The target was the malectin domain-containing protein from Aurantimonas coralicida.

Target sequence: MSDCPKPVKIPFEWTEGNTLPDVGFVLPGGQAVSAFTITLRLDRPDDTVVVKTAIDLGGSLGKFVWAAADLIAGENQRAQMTLDDGSGGIQTLETMLIDVRGKV

Starting binder, the first parent sequence: NKLPKRVRLRMIFNPDKGNPNKSYIIQASIELPLSKKGARKAAKKAKKKMLDFAKREYKDELSKKQIKEVEKELEKNLDNFAKLIEIFVDDYLQ

The predicted pose of the binder on its target:
Amino acid sequence: MSDCPKPVKIPFEWTEGNTLPDVGFVLPGGQAVSAFTITLRLDRPDDTVVVKTAIDLGGSLGKFVWAAADLIAGENQRAQMTLDDGSGGIQTLETMLIDVRGKV
Amino acid sequence: NKLPKRVRLRMIFNPDKGNPNKSYIIQASIELPLSKKGARKAAKKAKKKMLDFAKREYKDELSKKQIKEVEKELEKNLDNFAKLIEIFVDDYLQ
């Protein structure tokens, strides 16, 4: 039995320096985004880390929005979402491997 | 001028309620409809794409029973996907 899921390769739509597309999400079980601090950590190819905080869209809905400097070119960048309830409950979701295309 | 607008939609799927660390991200990229009136149709398209994503990416990790649970969860969240799409339409295509 595996205690840790394998990273999921996510086919790409992001390009270096772009701010679109946004990443919208729905929390399970009717949980409110407002009950958590929700972050997306991205480990970039230059060994830097970007942390994005989710924007609460009401109810179970949230999104992440990229700034132009967040996305730099590279394949297999590790990304993780974390849900922190502020009371010691921290859940880190499955690691994603994302590709960011270079600008031509 | 208007850019083609795409968004990525995600649903978090927890197959084992007793172990929240076993969470799977199920997602699809869709083009935003031209108005909020198209949000329900776009949400149904997103559901189909998300189910296909789960079947493809998690076939070695989720059982057929669990894939049926993903489909049920996607159906329960159609209203949420439609609301999310409406919000994006307001933000990008106003």

Every structure and every binding effect described here was computed, not measured in a laboratory.

The first design carried the mutation K83->L. K83 sat on the binder's second helix, where its side chain packed on the target's L61. With K83->L in place, the binder was predicted to bind the target about the same, so the parent sequence stayed as it was. L83 still packed on L61, and the binder's F53 now packed on V8 of the target. The long, partly greasy lysine chain had probably covered L61 about as well as leucine did.

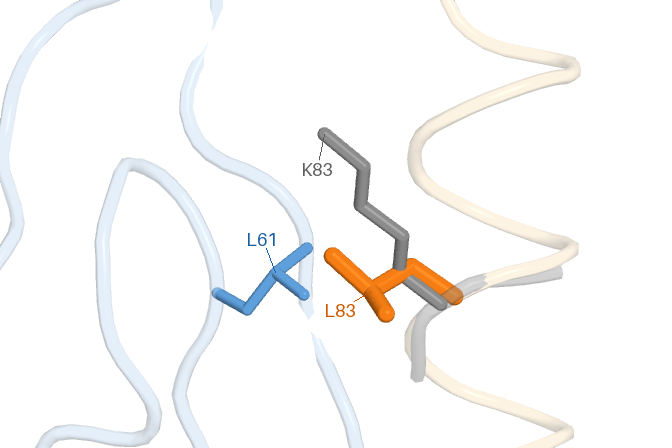
Close-up of K83->L, with the old side chain in gray, the new one in orange and the target's L61 in blue. In every panel, a dashed line is a polar contact in that particular model; the text follows the consensus of the predictions, so the two can differ.

The next design combined S23->N/Y24->N, at the start of the binder's second strand. S23 had hydrogen-bonded to the target's Q91, and the ring of Y24 had packed on E94. With both mutations, the binder was predicted to hold the target much less firmly, and the parent sequence was kept. The model could not place either asparagine with confidence, so the new contacts can't be read. Losing the aromatic ring at 24 may have hurt, but the pair was not separated.

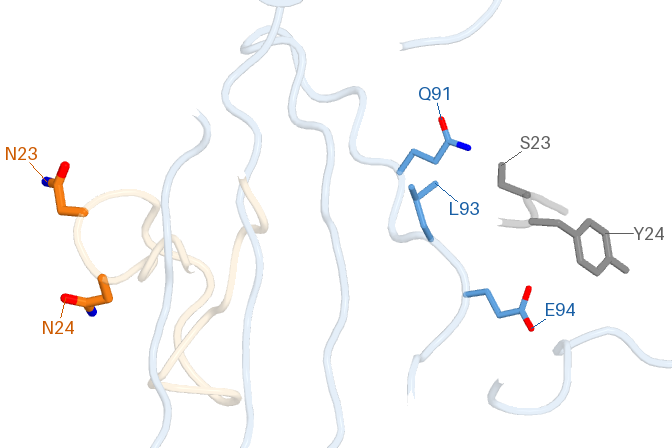
Close-up of S23->N/Y24->N, laid onto the earlier design's pose, with the target's Q91, L93 and E94.

R6->L/R8->K came next, both on the first strand. R6 formed a salt bridge with the target's E13. R8 formed another, packed on W14, hydrogen-bonded through its side chain to the backbone of P11, and paired backbone to backbone with D22 and G24. The two mutations together were predicted to be neutral for binding, so the parent sequence did not change. L6 only grazed P21, while K8 kept the salt bridge, the W14 packing and the backbone pairing, and added V23. Keeping a positive charge at 8 may explain why so little changed.

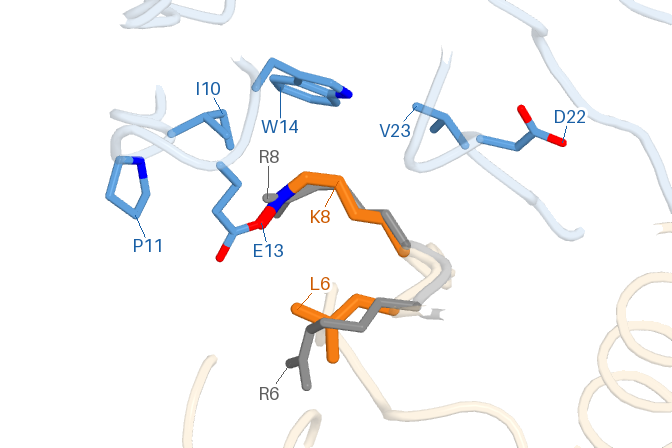
Close-up of R6->L/R8->K, with the target's I10, P11, E13, W14, D22 and V23.

S29->P was tried alone. S29, on the second strand, hydrogen-bonded to the target's E13. With S29->P in place, the binder was predicted to bind the target about the same, and the parent sequence stood. P29 made only slight contact with E13. Elsewhere, the binder's I25 gained packing on E94 and a hydrogen bond to it from its own backbone, and E61 no longer sat near the like-charged E94. Those shifts may have offset the lost hydrogen bond.

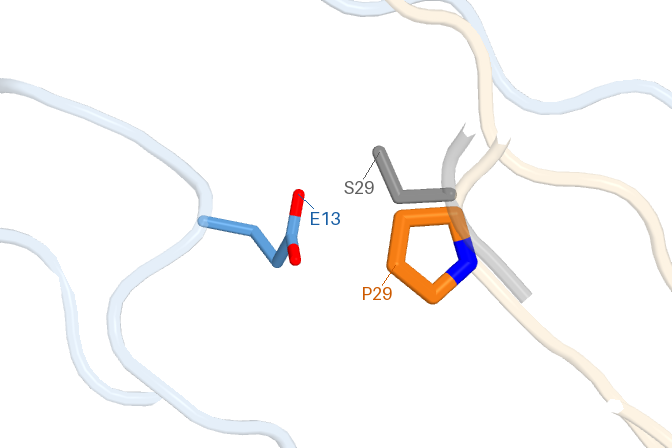
Close-up of S29->P, with the target's E13.

The following design paired R8->K/I12->L. R8 had the contacts described above, and I12, further along the same strand, packed on the target's P28 and L93. With these mutations, the binder was predicted to hold the target less firmly, and the parent sequence was retained. Neither new side chain was placed confidently. Since R8->K had been part of a neutral pair, I12->L is the likelier culprit, though neither was tested alone.

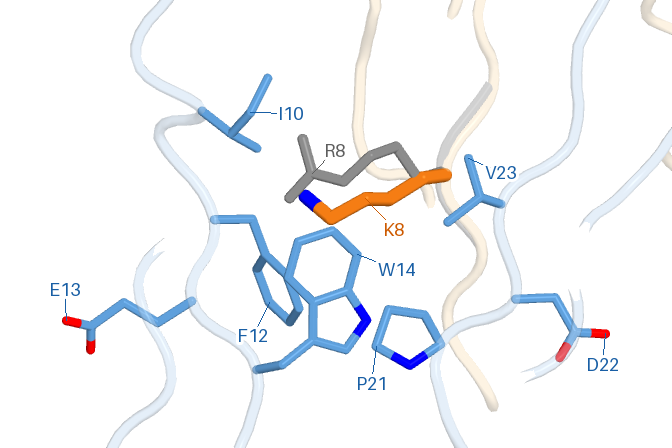
Close-up of R8->K, with the target's I10, F12, E13, W14, P21, D22 and V23.

R8->Q/L9->S changed two neighbors on the first strand. R8 still held E13 and packed on W14, while L9 had only light contact with the target's G24. The pair was predicted to be favorable for binding, and it became the new parent sequence. Q8 gave up the salt bridge but packed on both F12 and W14, keeping its backbone pairing with G24; S9 touched G24 as lightly as before. S29 also lost its bond to E13, while the side chain of Y92 gained one to the backbone of D22. An uncharged side chain may suit the aromatic F12 and W14 better, though the two mutations were not separated.

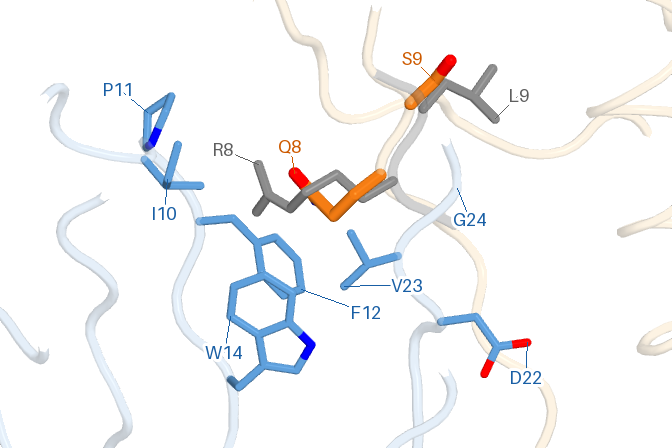
Close-up of R8->Q/L9->S, with the target's I10, P11, F12, W14, D22, V23 and G24.

F53->E/Y58->N, on the first helix, was built on that new parent. F53 packed on the target's V8, and Y58 lightly touched V8 and E94. With both in place, the binder was predicted to bind the target about the same, so the parent sequence was unchanged. E53 only brushed P11, and N58 made no lasting contact. In exchange, the binder's P4 packed on P21 and K22 formed a salt bridge with D3, which may have made up the difference.

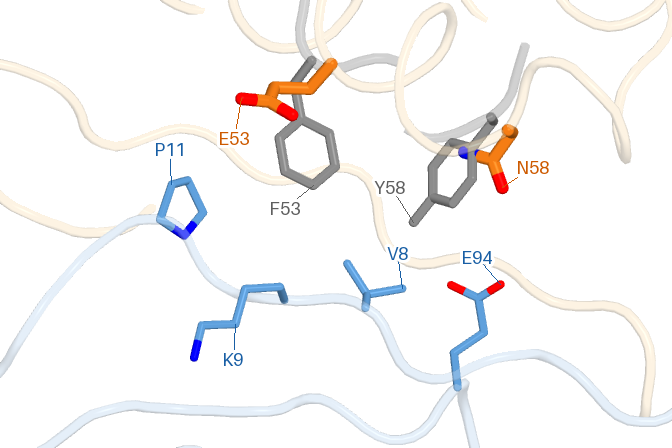
Close-up of F53->E/Y58->N, with the target's V8, K9, P11 and E94.

E57->L/Y92->K touched both helices. E57 packed on the target's V8; Y92 packed on L20 and D22 and hydrogen-bonded to D22. With these mutations, the binder was predicted to hold the target less firmly, and the parent sequence was kept. L57 made only passing contact with V8 and K9, and K92 made no stable contact, although Q8 now packed on V23. Loss of the tyrosine's broad aromatic surface is a plausible cause, but the pair leaves it unproven.

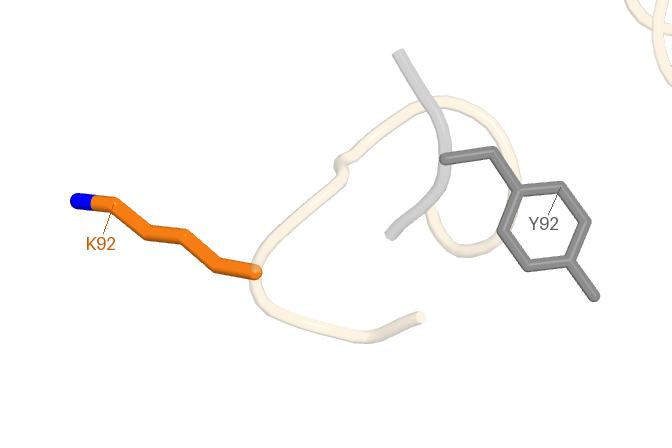
Close-up of Y92->K, with the old binder laid onto the new pose and no target residue near enough to be drawn.

E61->I/L84->K followed. E61, on the first helix, scarcely met the target's K6, while L84, on the second, packed on G24 close to F25 and L61. The pair was predicted to be strongly unfavorable for binding, and the parent sequence remained. Neither new side chain had a trustworthy position. Placing a charged lysine in a largely nonpolar setting is a likely problem, though E61->I could have contributed.

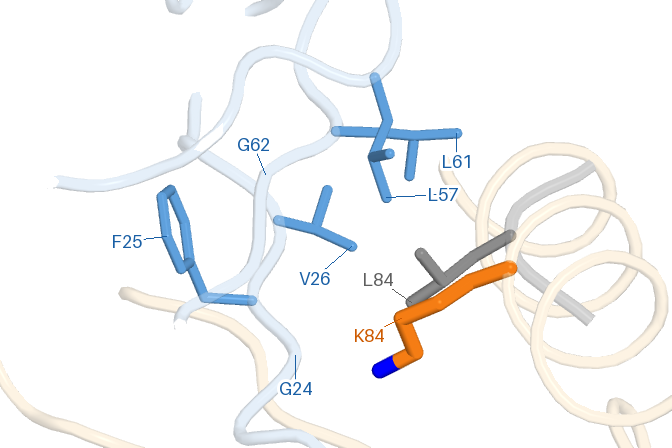
Close-up of L84->K, with the target's G24, F25, V26, L57, L61 and G62.

S9->T was a single mutation at a first-strand position that only lightly touched the target's G24. With S9->T in place, the binder was predicted to bind the target about the same, and the parent sequence was not replaced. T9 made the same light contact. Serine and threonine are both small and polar, so little difference would be expected.

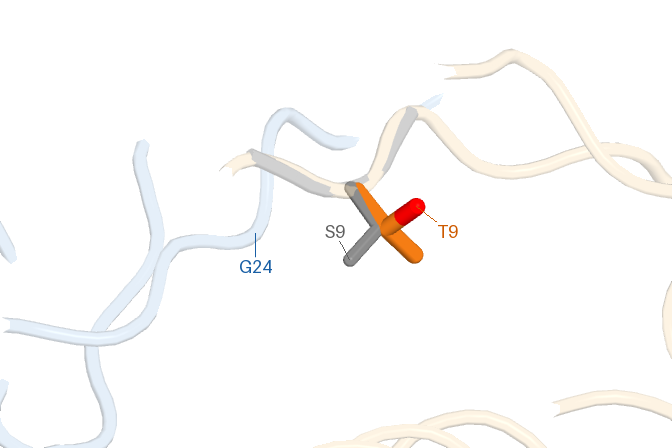
Close-up of S9->T, with the target's G24.

R10->L, also tested alone, sat mid-strand. R10 packed on the target's F25 and M96 while its backbone paired with G24 and V26. With R10->L, the binder was predicted to hold the target far more firmly, and this became the new parent sequence. L10 kept all those contacts and added packing on V23. The binder's Q27 gained P11, while I25 lost L93. An uncharged, greasy side chain probably fits this nonpolar patch better than arginine, and here the credit belongs to one mutation.

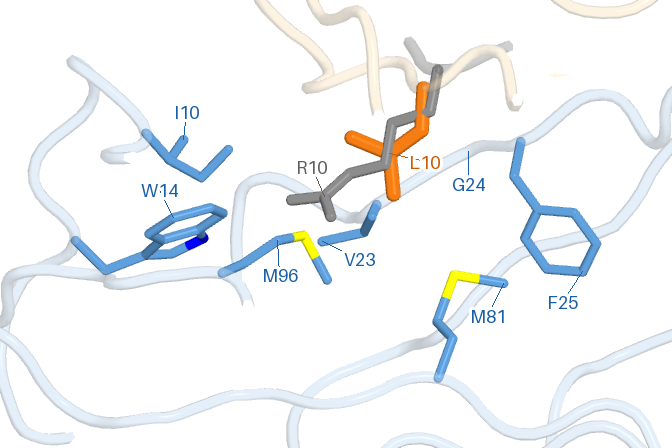
Close-up of R10->L, with the target's I10, W14, V23, G24, F25, M81 and M96.

E73->S/F88->H altered the second helix. E73 just reached the target's P28 and G29; F88 packed on D22, G24 and K63. The pair was predicted to be neutral for binding, so the parent sequence held. S73 made no steady contact. H88 lost G24 and K63 but stayed packed on D22 and hydrogen-bonded to it, which may have balanced the smaller contact area.

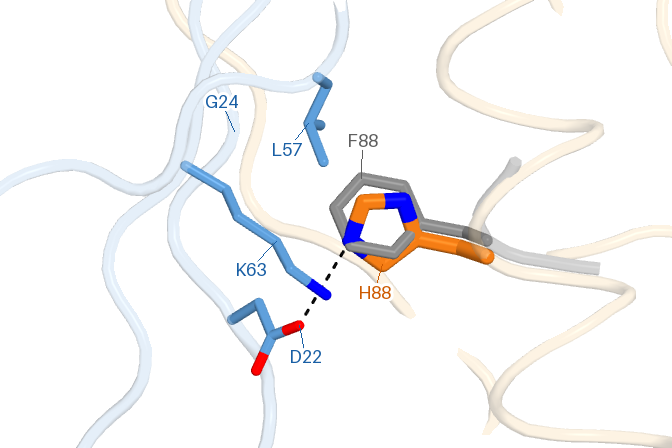
Close-up of F88->H, with the target's D22, G24, L57 and K63.

F53->L/E73->M was tried next. F53 packed on the target's V8, and E73 lightly touched P28 and G29. With both in place, the binder was predicted to bind the target worse, and the parent sequence stayed. L53 lost its hold on the target, M73 only skimmed P28, and Q27 and E57 lost their packing on P11 and V8. M11 gained P28, and N14 gained a hydrogen bond to Q91. The contacts don't settle the cause, because F53->E had also lost V8 in a neutral pair.

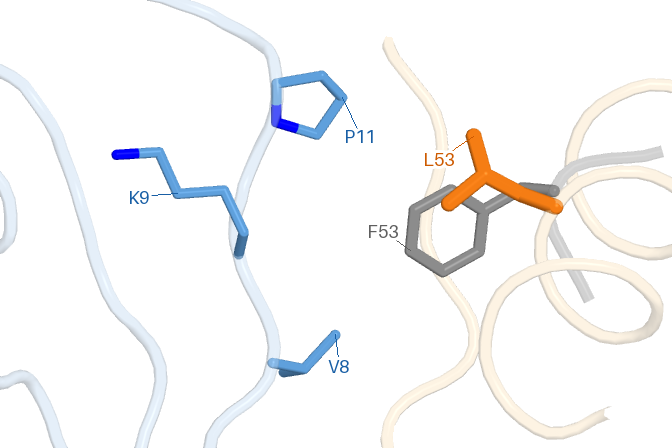
Close-up of F53->L, with the target's V8, K9 and P11.

L10->V/F88->W returned to two familiar positions. L10 packed on the target's V23, F25 and M96, and F88 on D22, G24 and K63. With these mutations, the binder was predicted to hold the target much less firmly, and the parent sequence was kept. V10 preserved the backbone pairing but packed only on F25; W88 packed only on G24. Valine's shorter side chain may fill the patch poorly, but the larger tryptophan could share the blame.

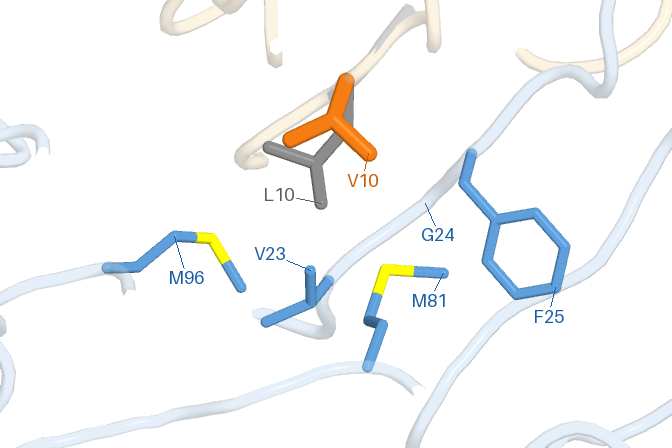
Close-up of L10->V, with the target's V23, G24, F25, M81 and M96.

N80->S/L84->I changed two second-helix residues. N80 packed on the target's V26 and L61, and L84 on G24 and L61. The pair was predicted to be strongly unfavorable for binding, leaving the parent sequence in place. S80 only lightly touched V26 and L61, whereas I84 kept its contacts and added L57. The smaller serine may have cost useful packing, yet the contacts alone don't account for so large a drop.

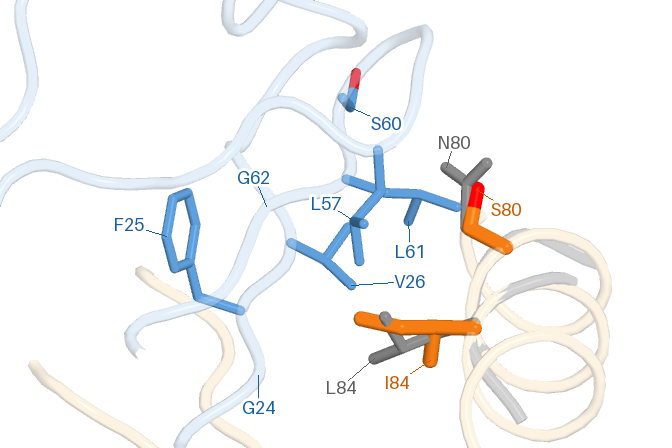
Close-up of N80->S/L84->I, with the target's G24, F25, V26, L57, S60, L61 and G62.

S9->L/Y24->H restored the original leucine at 9 and changed the second strand at 24. S9 lightly touched the target's G24, and Y24 lightly touched E94. With both in place, the binder was predicted to bind the target better, and it became the new parent sequence. L9 touched G24 no more than before, but H24 hydrogen-bonded to E94. S23 gained a side-chain hydrogen bond to the backbone of E94, and I25 packed on L93 again. A polar ring beside acidic E94 is a reasonable explanation, though the mutations came together.

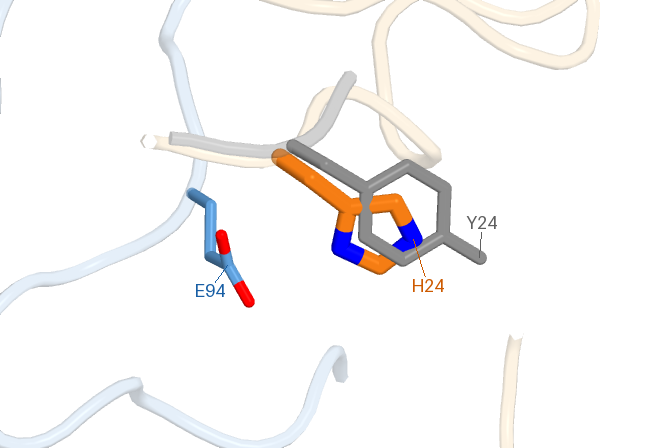
Close-up of Y24->H, with the target's E94.

That was the best design overall, predicted to bind far better than the starting binder. It differed from the start by R8->Q, R10->L and Y24->H.

Final binder sequence: NKLPKRVQLLMIFNPDKGNPNKSHIIQASIELPLSKKGARKAAKKAKKKMLDFAKREYKDELSKKQIKEVEKELEKNLDNFAKLIEIFVDDYLQ

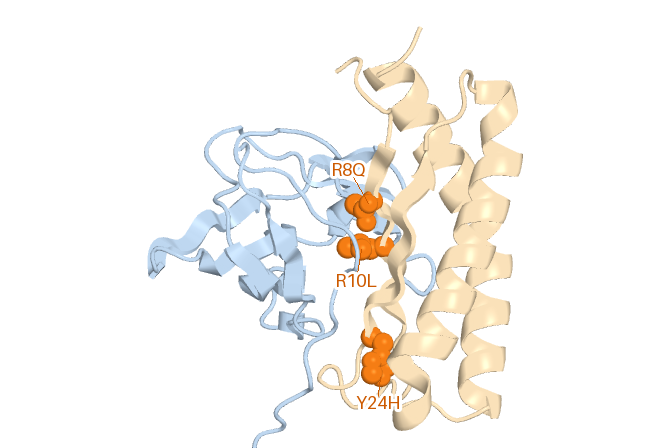
The whole final complex, with the target in pale blue, the binder in pale orange and the side chains that differ from the start as orange spheres.

The predictions favored a binder whose first strand paired with the target's D22, G24 and V26 while presenting a greasy side chain at 10 to V23, F25 and M96. Leucine was the clearest choice there: it beat arginine on its own, and valine did badly, although alongside F88->W. At 8, uncharged glutamine beside F12 and W14 appeared in a favorable pair, and losing the contacts with E13 did not prevent improvement. I12 looked worth keeping against P28 and L93.

On the second helix, the predictions favored leucine at 84, asparagine at 80 and tyrosine at 92, though the evidence against their replacements came only from pairs. F88 tolerated histidine but gained nothing from it, and tryptophan appeared only in a losing pair. Near E94, histidine at 24 looked promising and asparagine did not, again with partners present. Positions 6, 29 and 83 seemed forgiving. What to avoid, on this evidence, is a charged side chain against the nonpolar patch around F25, or a trimmed one where packing already covers it.